# Mutations at the interface between a minibinder and a Salmonella protein

The target was the large repetitive protein of Salmonella, possibly a single domain of it.

Target sequence: MKKLTSMELDLIAGSGIGLGDALEDVAEAIIEIAHGGDGGIALGEALDHAPAEHITHSGVTHDKDILNIDMISANMDMHDILFHHGNSAGLQKDLNALTADQRVHYDVHLGGYLAGPGTLFHDDVQVKKDPDILNIDTYSANLDRSEILSGHATPSDQTDINQLVHDHRTHYDVKEGKFVAGPGER

Starting binder sequence: STKFEKIYLIAKIGLLLIMNFSDDADEAVEYFLSLVSTVKQAMGLDEEKVEELKKEIIESAKESDDLREVLGSAYKKLMEKAKKKEEEEKAAQ

All structures and binding outcomes described here were predicted by computation, and none was measured.

## Helix 1 against target I30, I33 and L110

The first design carried I10L in binder helix 1, where isoleucine had rested against target V26, I30 and L43. It was predicted to bind more tightly and became the working design. Leucine kept I30 and L43 and exchanged V26 for A29. Both side chains are hydrophobic, so the gain probably came from shape, with leucine's more distant branch fitting this surface better.

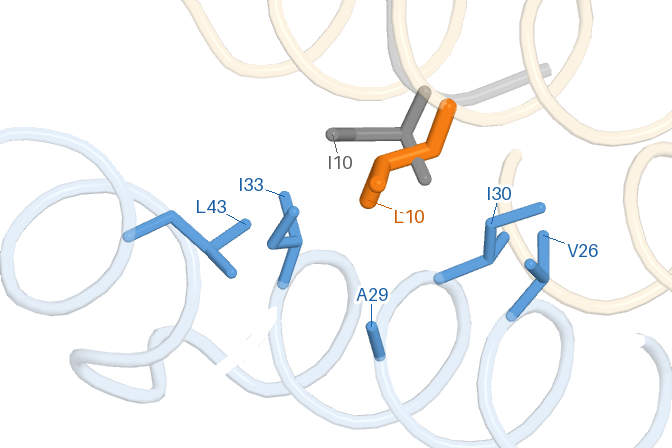
I10L beside target V26, A29, I30, I33 and L43, with the old side chain gray, the new one orange and target residues blue. In every panel, a dashed line is a polar contact in that particular model; the text follows the consensus of the predictions, so the two can differ.

M19V shortened a helix 1 residue that lay against target L110. Predicted affinity was essentially unchanged, and the mutation was not kept. Valine still reached L110, suggesting that methionine's extra length added little.

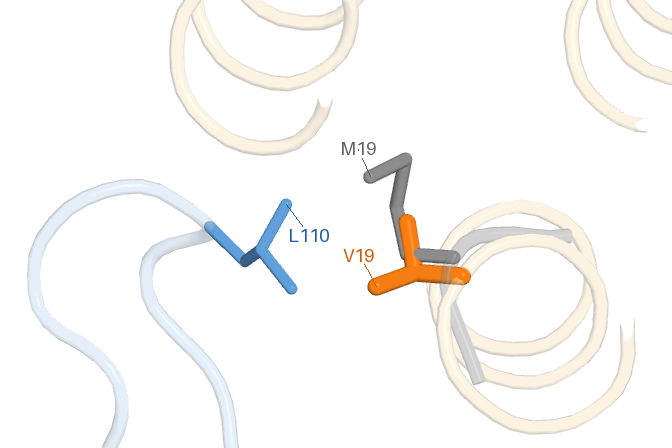
M19V with target L110.

Near the start of helix 1, K6I replaced a lysine in contact with target I33. The calculation strongly disfavored it, and no reliable bound arrangement emerged. Lysine may suit this site because its flexible chain can cover I33 while its charge stays in water, something isoleucine cannot imitate.

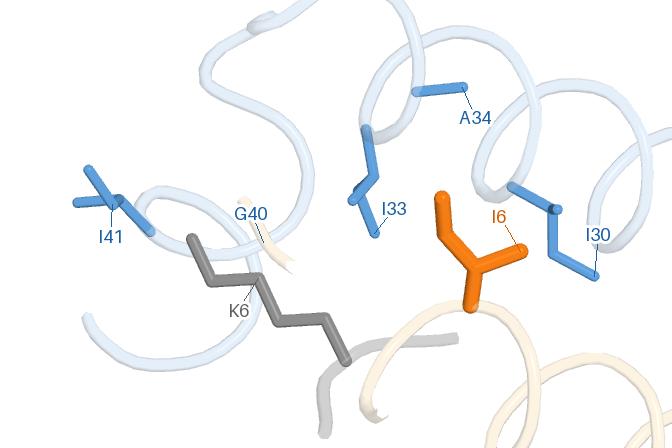
K6I overlaid on the earlier design's pose, with target I30, I33, A34, G40 and I41.

L15Y put an aromatic ring in place of another helix 1 residue touching target L110. The result was a large predicted loss. Tyrosine still met L110, but binder D66 and R68 lost their contacts with target H109. The ring may have crowded the place where helices 1 and 4 meet the target together.

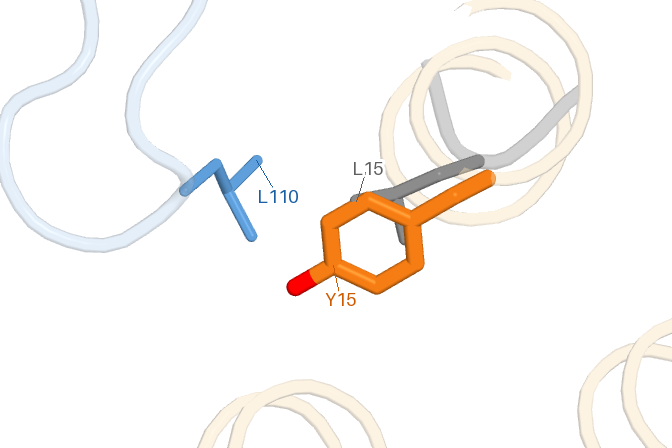
L15Y with target L110.

## Helix 4 and the middle of helix 1

In binder helix 4, E69R reversed the charge of a residue that only grazed target H109 and G151. This design was predicted to bind far more weakly and could not be placed on the target with confidence. The glutamate's sparse contacts do not explain this, although a new positive charge beside binder R68 could have been unfavorable.

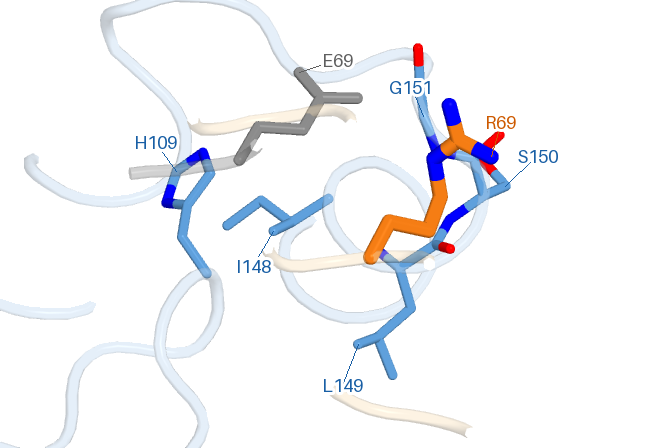
E69R overlaid on the earlier design's pose, with target H109, I148, L149, S150 and G151.

L16N introduced an amide into helix 1, where leucine had touched target M71, N75, L110 and L114. Predicted affinity was lower. Asparagine retained M71 and L114 and formed hydrogen bonds to N75 and the Y113 backbone, but it lost L110, and the hydrogen bonds from binder E5 and D66 disappeared. The new bonds probably failed to repay the cost of removing water from the amide.

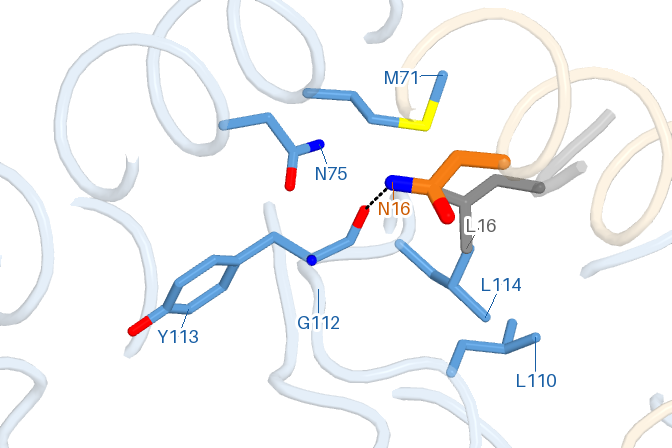
L16N among target M71, N75, L110, G112, Y113 and L114.

The next design, L9N, made the same substitution at a helix 1 leucine lying against target M76 and H79. It too was disfavored by the calculation. Asparagine formed a hydrogen bond to H79 but gave up M76, while binder I13 lost target I72. Nonpolar coverage of this target helix seems to have been worth more than the hydrogen bond.

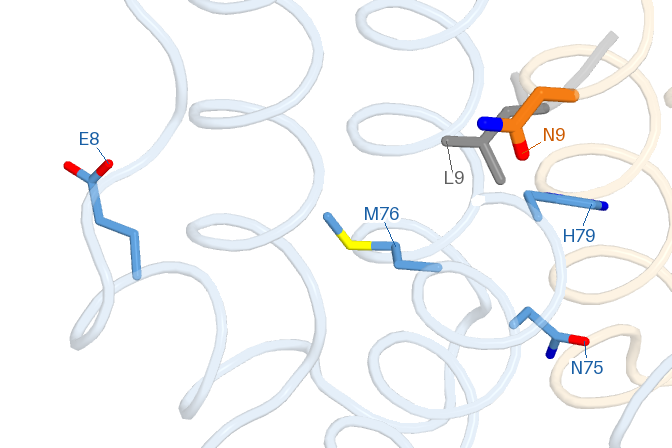
L9N with target E8, N75, M76 and H79.

One turn along, I13T altered the binder residue that contacted target I72. The design was predicted to bind more weakly. Threonine made no consistent contact with the target, and binder L9 slipped off target M76. The smaller, more polar side chain probably left a gap in the same hydrophobic patch.

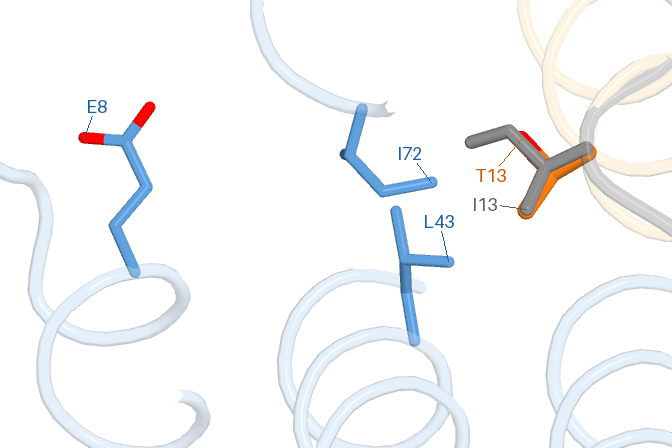
I13T with target E8, L43 and I72.

G72M added a side chain to helix 4, where glycine had made only glancing contact with target H109 and L110. A large predicted loss followed. Methionine reached L110, but binder L15 lost it, and binder Y8 lost target F83. Glycine may have left the room that L110 needed to settle against helix 1.

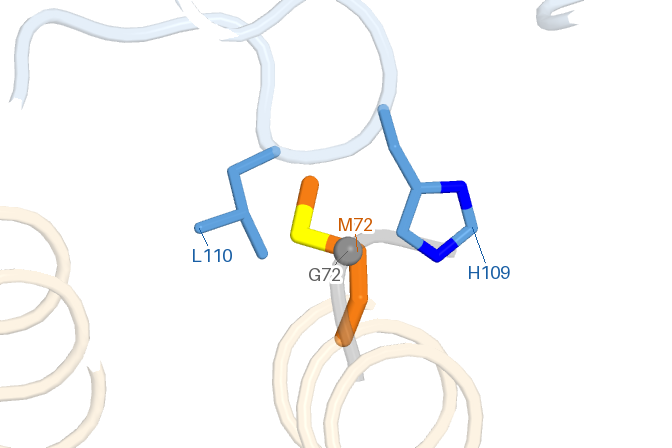
G72M with target H109 and L110.

R68L replaced the helix 4 arginine that formed a salt bridge with target D107 and lay along H109 and L110. Predicted affinity fell sharply. Leucine merely brushed D107 and L114, and binder L16 lost L110 as well. Arginine probably served both as a charge partner and as a long surface against the target loop, and leucine supplied neither.

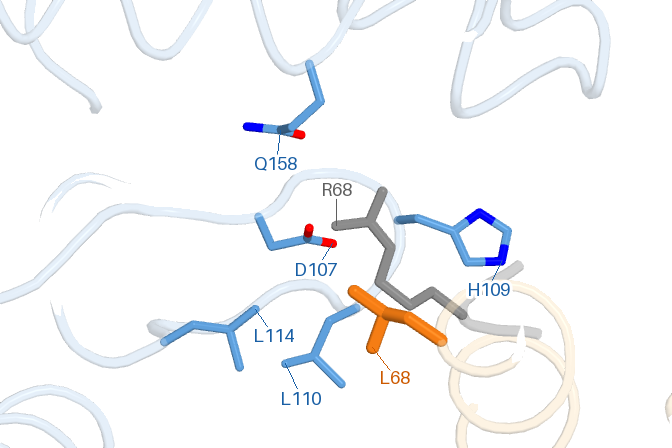
R68L with target D107, H109, L110, L114 and Q158.

## Helix 1 along the target's L114 strand and I30 helix

N20Q lengthened a helix 1 residue that had scarcely reached target N68 and A115. The calculation favored it, and I10L/N20Q became the working design. Glutamine lay against L114 and A115 and formed a hydrogen bond to the A115 backbone. Its extra methylene group apparently brought the amide within reach of the strand.

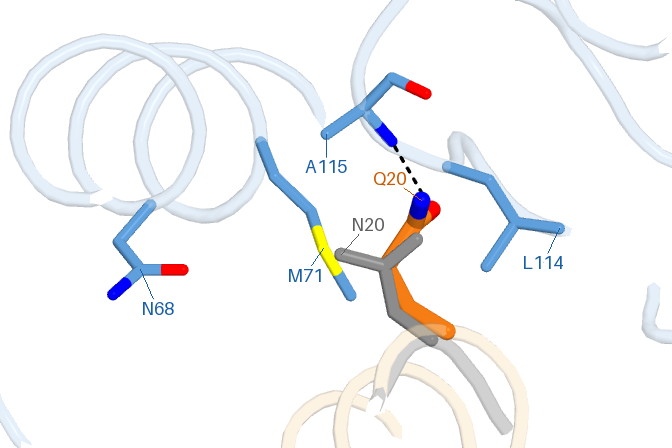
N20Q with target N68, M71, L114 and A115.

L15A trimmed the binder leucine next to target L110 to a methyl group. This gave a predicted loss. Alanine still touched L110, but binder R68 no longer did, and binder D66 lost its hydrogen bond to target H109. Since tyrosine had also been disfavored, the position appeared to prefer a side chain of intermediate size.

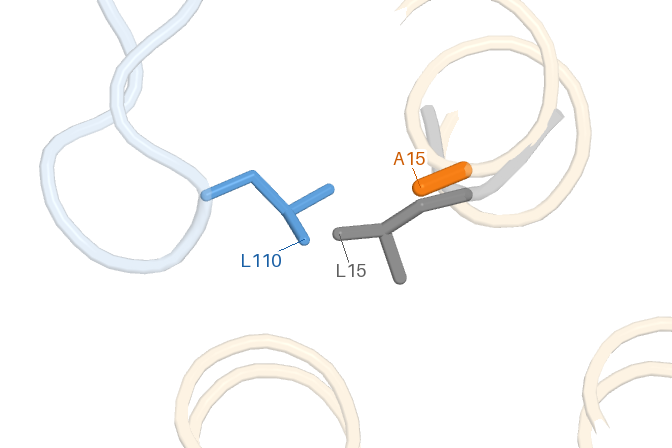
L15A with target L110.

In the working design, binder L16 now contacted target L110, G112 and L114, and L16T replaced it with a small, branched residue. Predicted binding stayed about the same, so leucine was retained. Threonine touched M71 and L114, and its methyl group may have preserved enough nonpolar contact to compensate for losing L110 and G112.

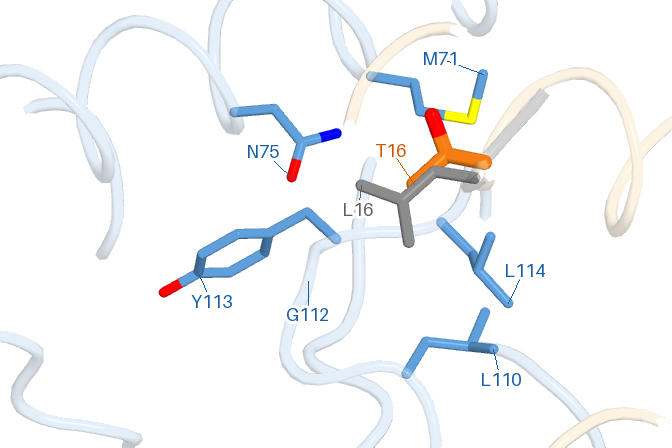
L16T among target M71, N75, L110, G112, Y113 and L114.

L16N was then revisited in the presence of Q20, removing the same leucine from target L110, G112 and L114. This time the predicted loss was large. Asparagine again touched L114 and bonded to the Y113 backbone, but binder Q20 lost its packing against L114 and A115. The neighboring amides may have competed for the strand. Given the threonine result, the difficulty seemed to lie with asparagine's amide more than with losing leucine's bulk.

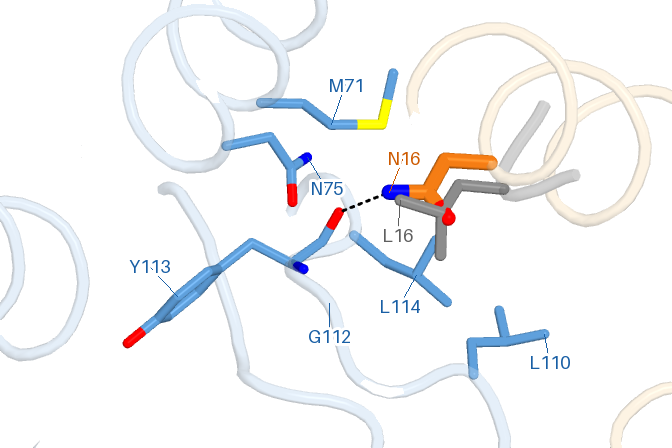
L16N in the Q20 background, among target M71, N75, L110, G112, Y113 and L114.

L10Y enlarged the binder leucine that by now rested on target A29 and I30. The calculation showed no clear preference, and leucine stayed. Tyrosine kept both contacts, added I33, G39 and L43, and formed a hydrogen bond to the D38 backbone. The site evidently had room for a ring, but the added contacts may only have offset the cost of accommodating it.

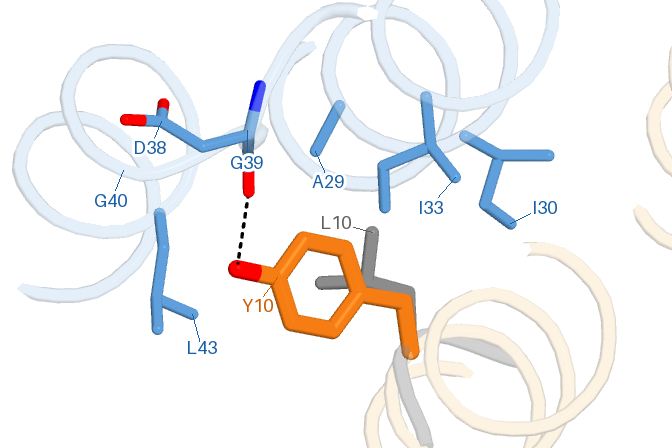
L10Y with target A29, I30, I33, D38, G39, G40 and L43.

## The surface around target L19

F21N exchanged the phenylalanine at the end of helix 1, which touched target L19 and N68, for a small polar residue. The design was predicted to bind more tightly, and I10L/N20Q/F21N became the working design. Asparagine kept only L19, so the contacts do not explain the gain. The ring may have been awkwardly placed or partly exposed, whereas asparagine is readily solvated and common at helix ends.

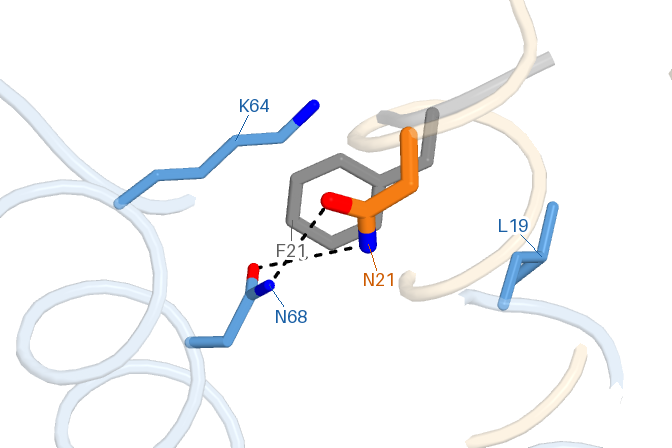
F21N with target L19, K64 and N68.

In binder helix 2, Y31F removed the hydroxyl from a tyrosine lying against target L19, G20 and L23. Predicted affinity was much lower. Phenylalanine retained only L23, and the binder shifted on the target. The hydroxyl may have helped position the ring near L19 and G20, although no hydrogen bond from it to the target had been identified.

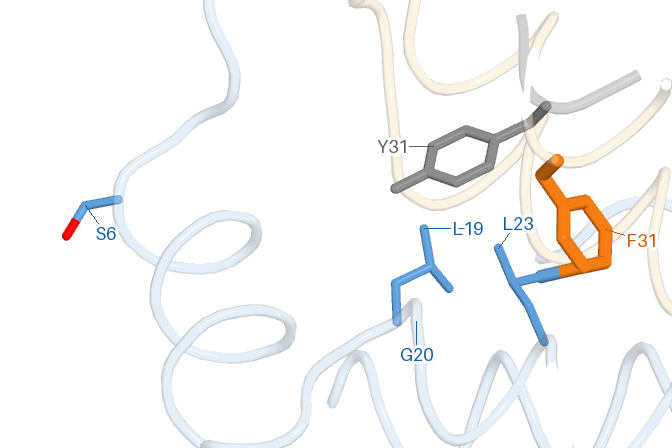
Y31F with target S6, L19, G20 and L23.

## The interface as a whole

The best design was I10L/N20Q/F21N, which showed a large predicted gain over the starting binder and a confidently modelled interface.

Final binder sequence: STKFEKIYLLAKIGLLLIMQNSDDADEAVEYFLSLVSTVKQAMGLDEEKVEELKKEIIESAKESDDLREVLGSAYKKLMEKAKKKEEEEKAAQ

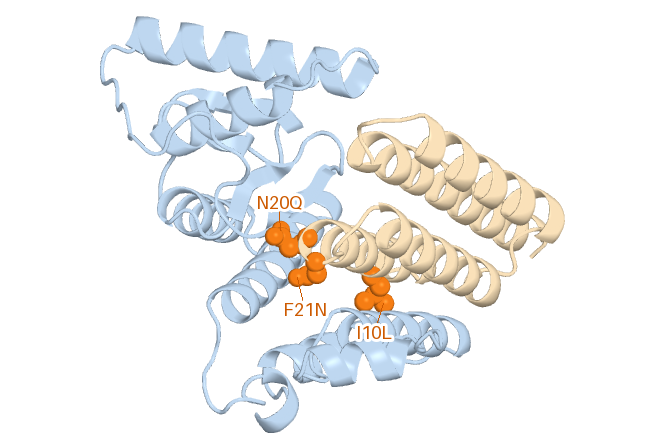
The final complex, with the target pale blue, the binder pale orange and side chains that differ from the start as orange spheres.

The predictions favored a largely hydrophobic face on binder helix 1, with L9 and I13 covering target M76 and I72, and leucine or tyrosine at position 10 against target A29 and I30. Around target L110, they preferred the medium-sized L15, accepted leucine or threonine at binder position 16, and allowed methionine or valine at 19. Polar groups were favored at particular sites: binder R68 opposite target D107, Q20 reaching the target A115 backbone, and N21 and Y31 beside target L19.

The calculations argued against asparagine at binder positions 9 and 16, threonine at 13, tyrosine or alanine at 15, and methionine in place of G72. They also favored keeping K6, E69 and the Y31 hydroxyl, whose importance was not obvious from their contacts. An added hydrogen bond accompanied a predicted gain only where it extended the interface while preserving the hydrophobic packing around it.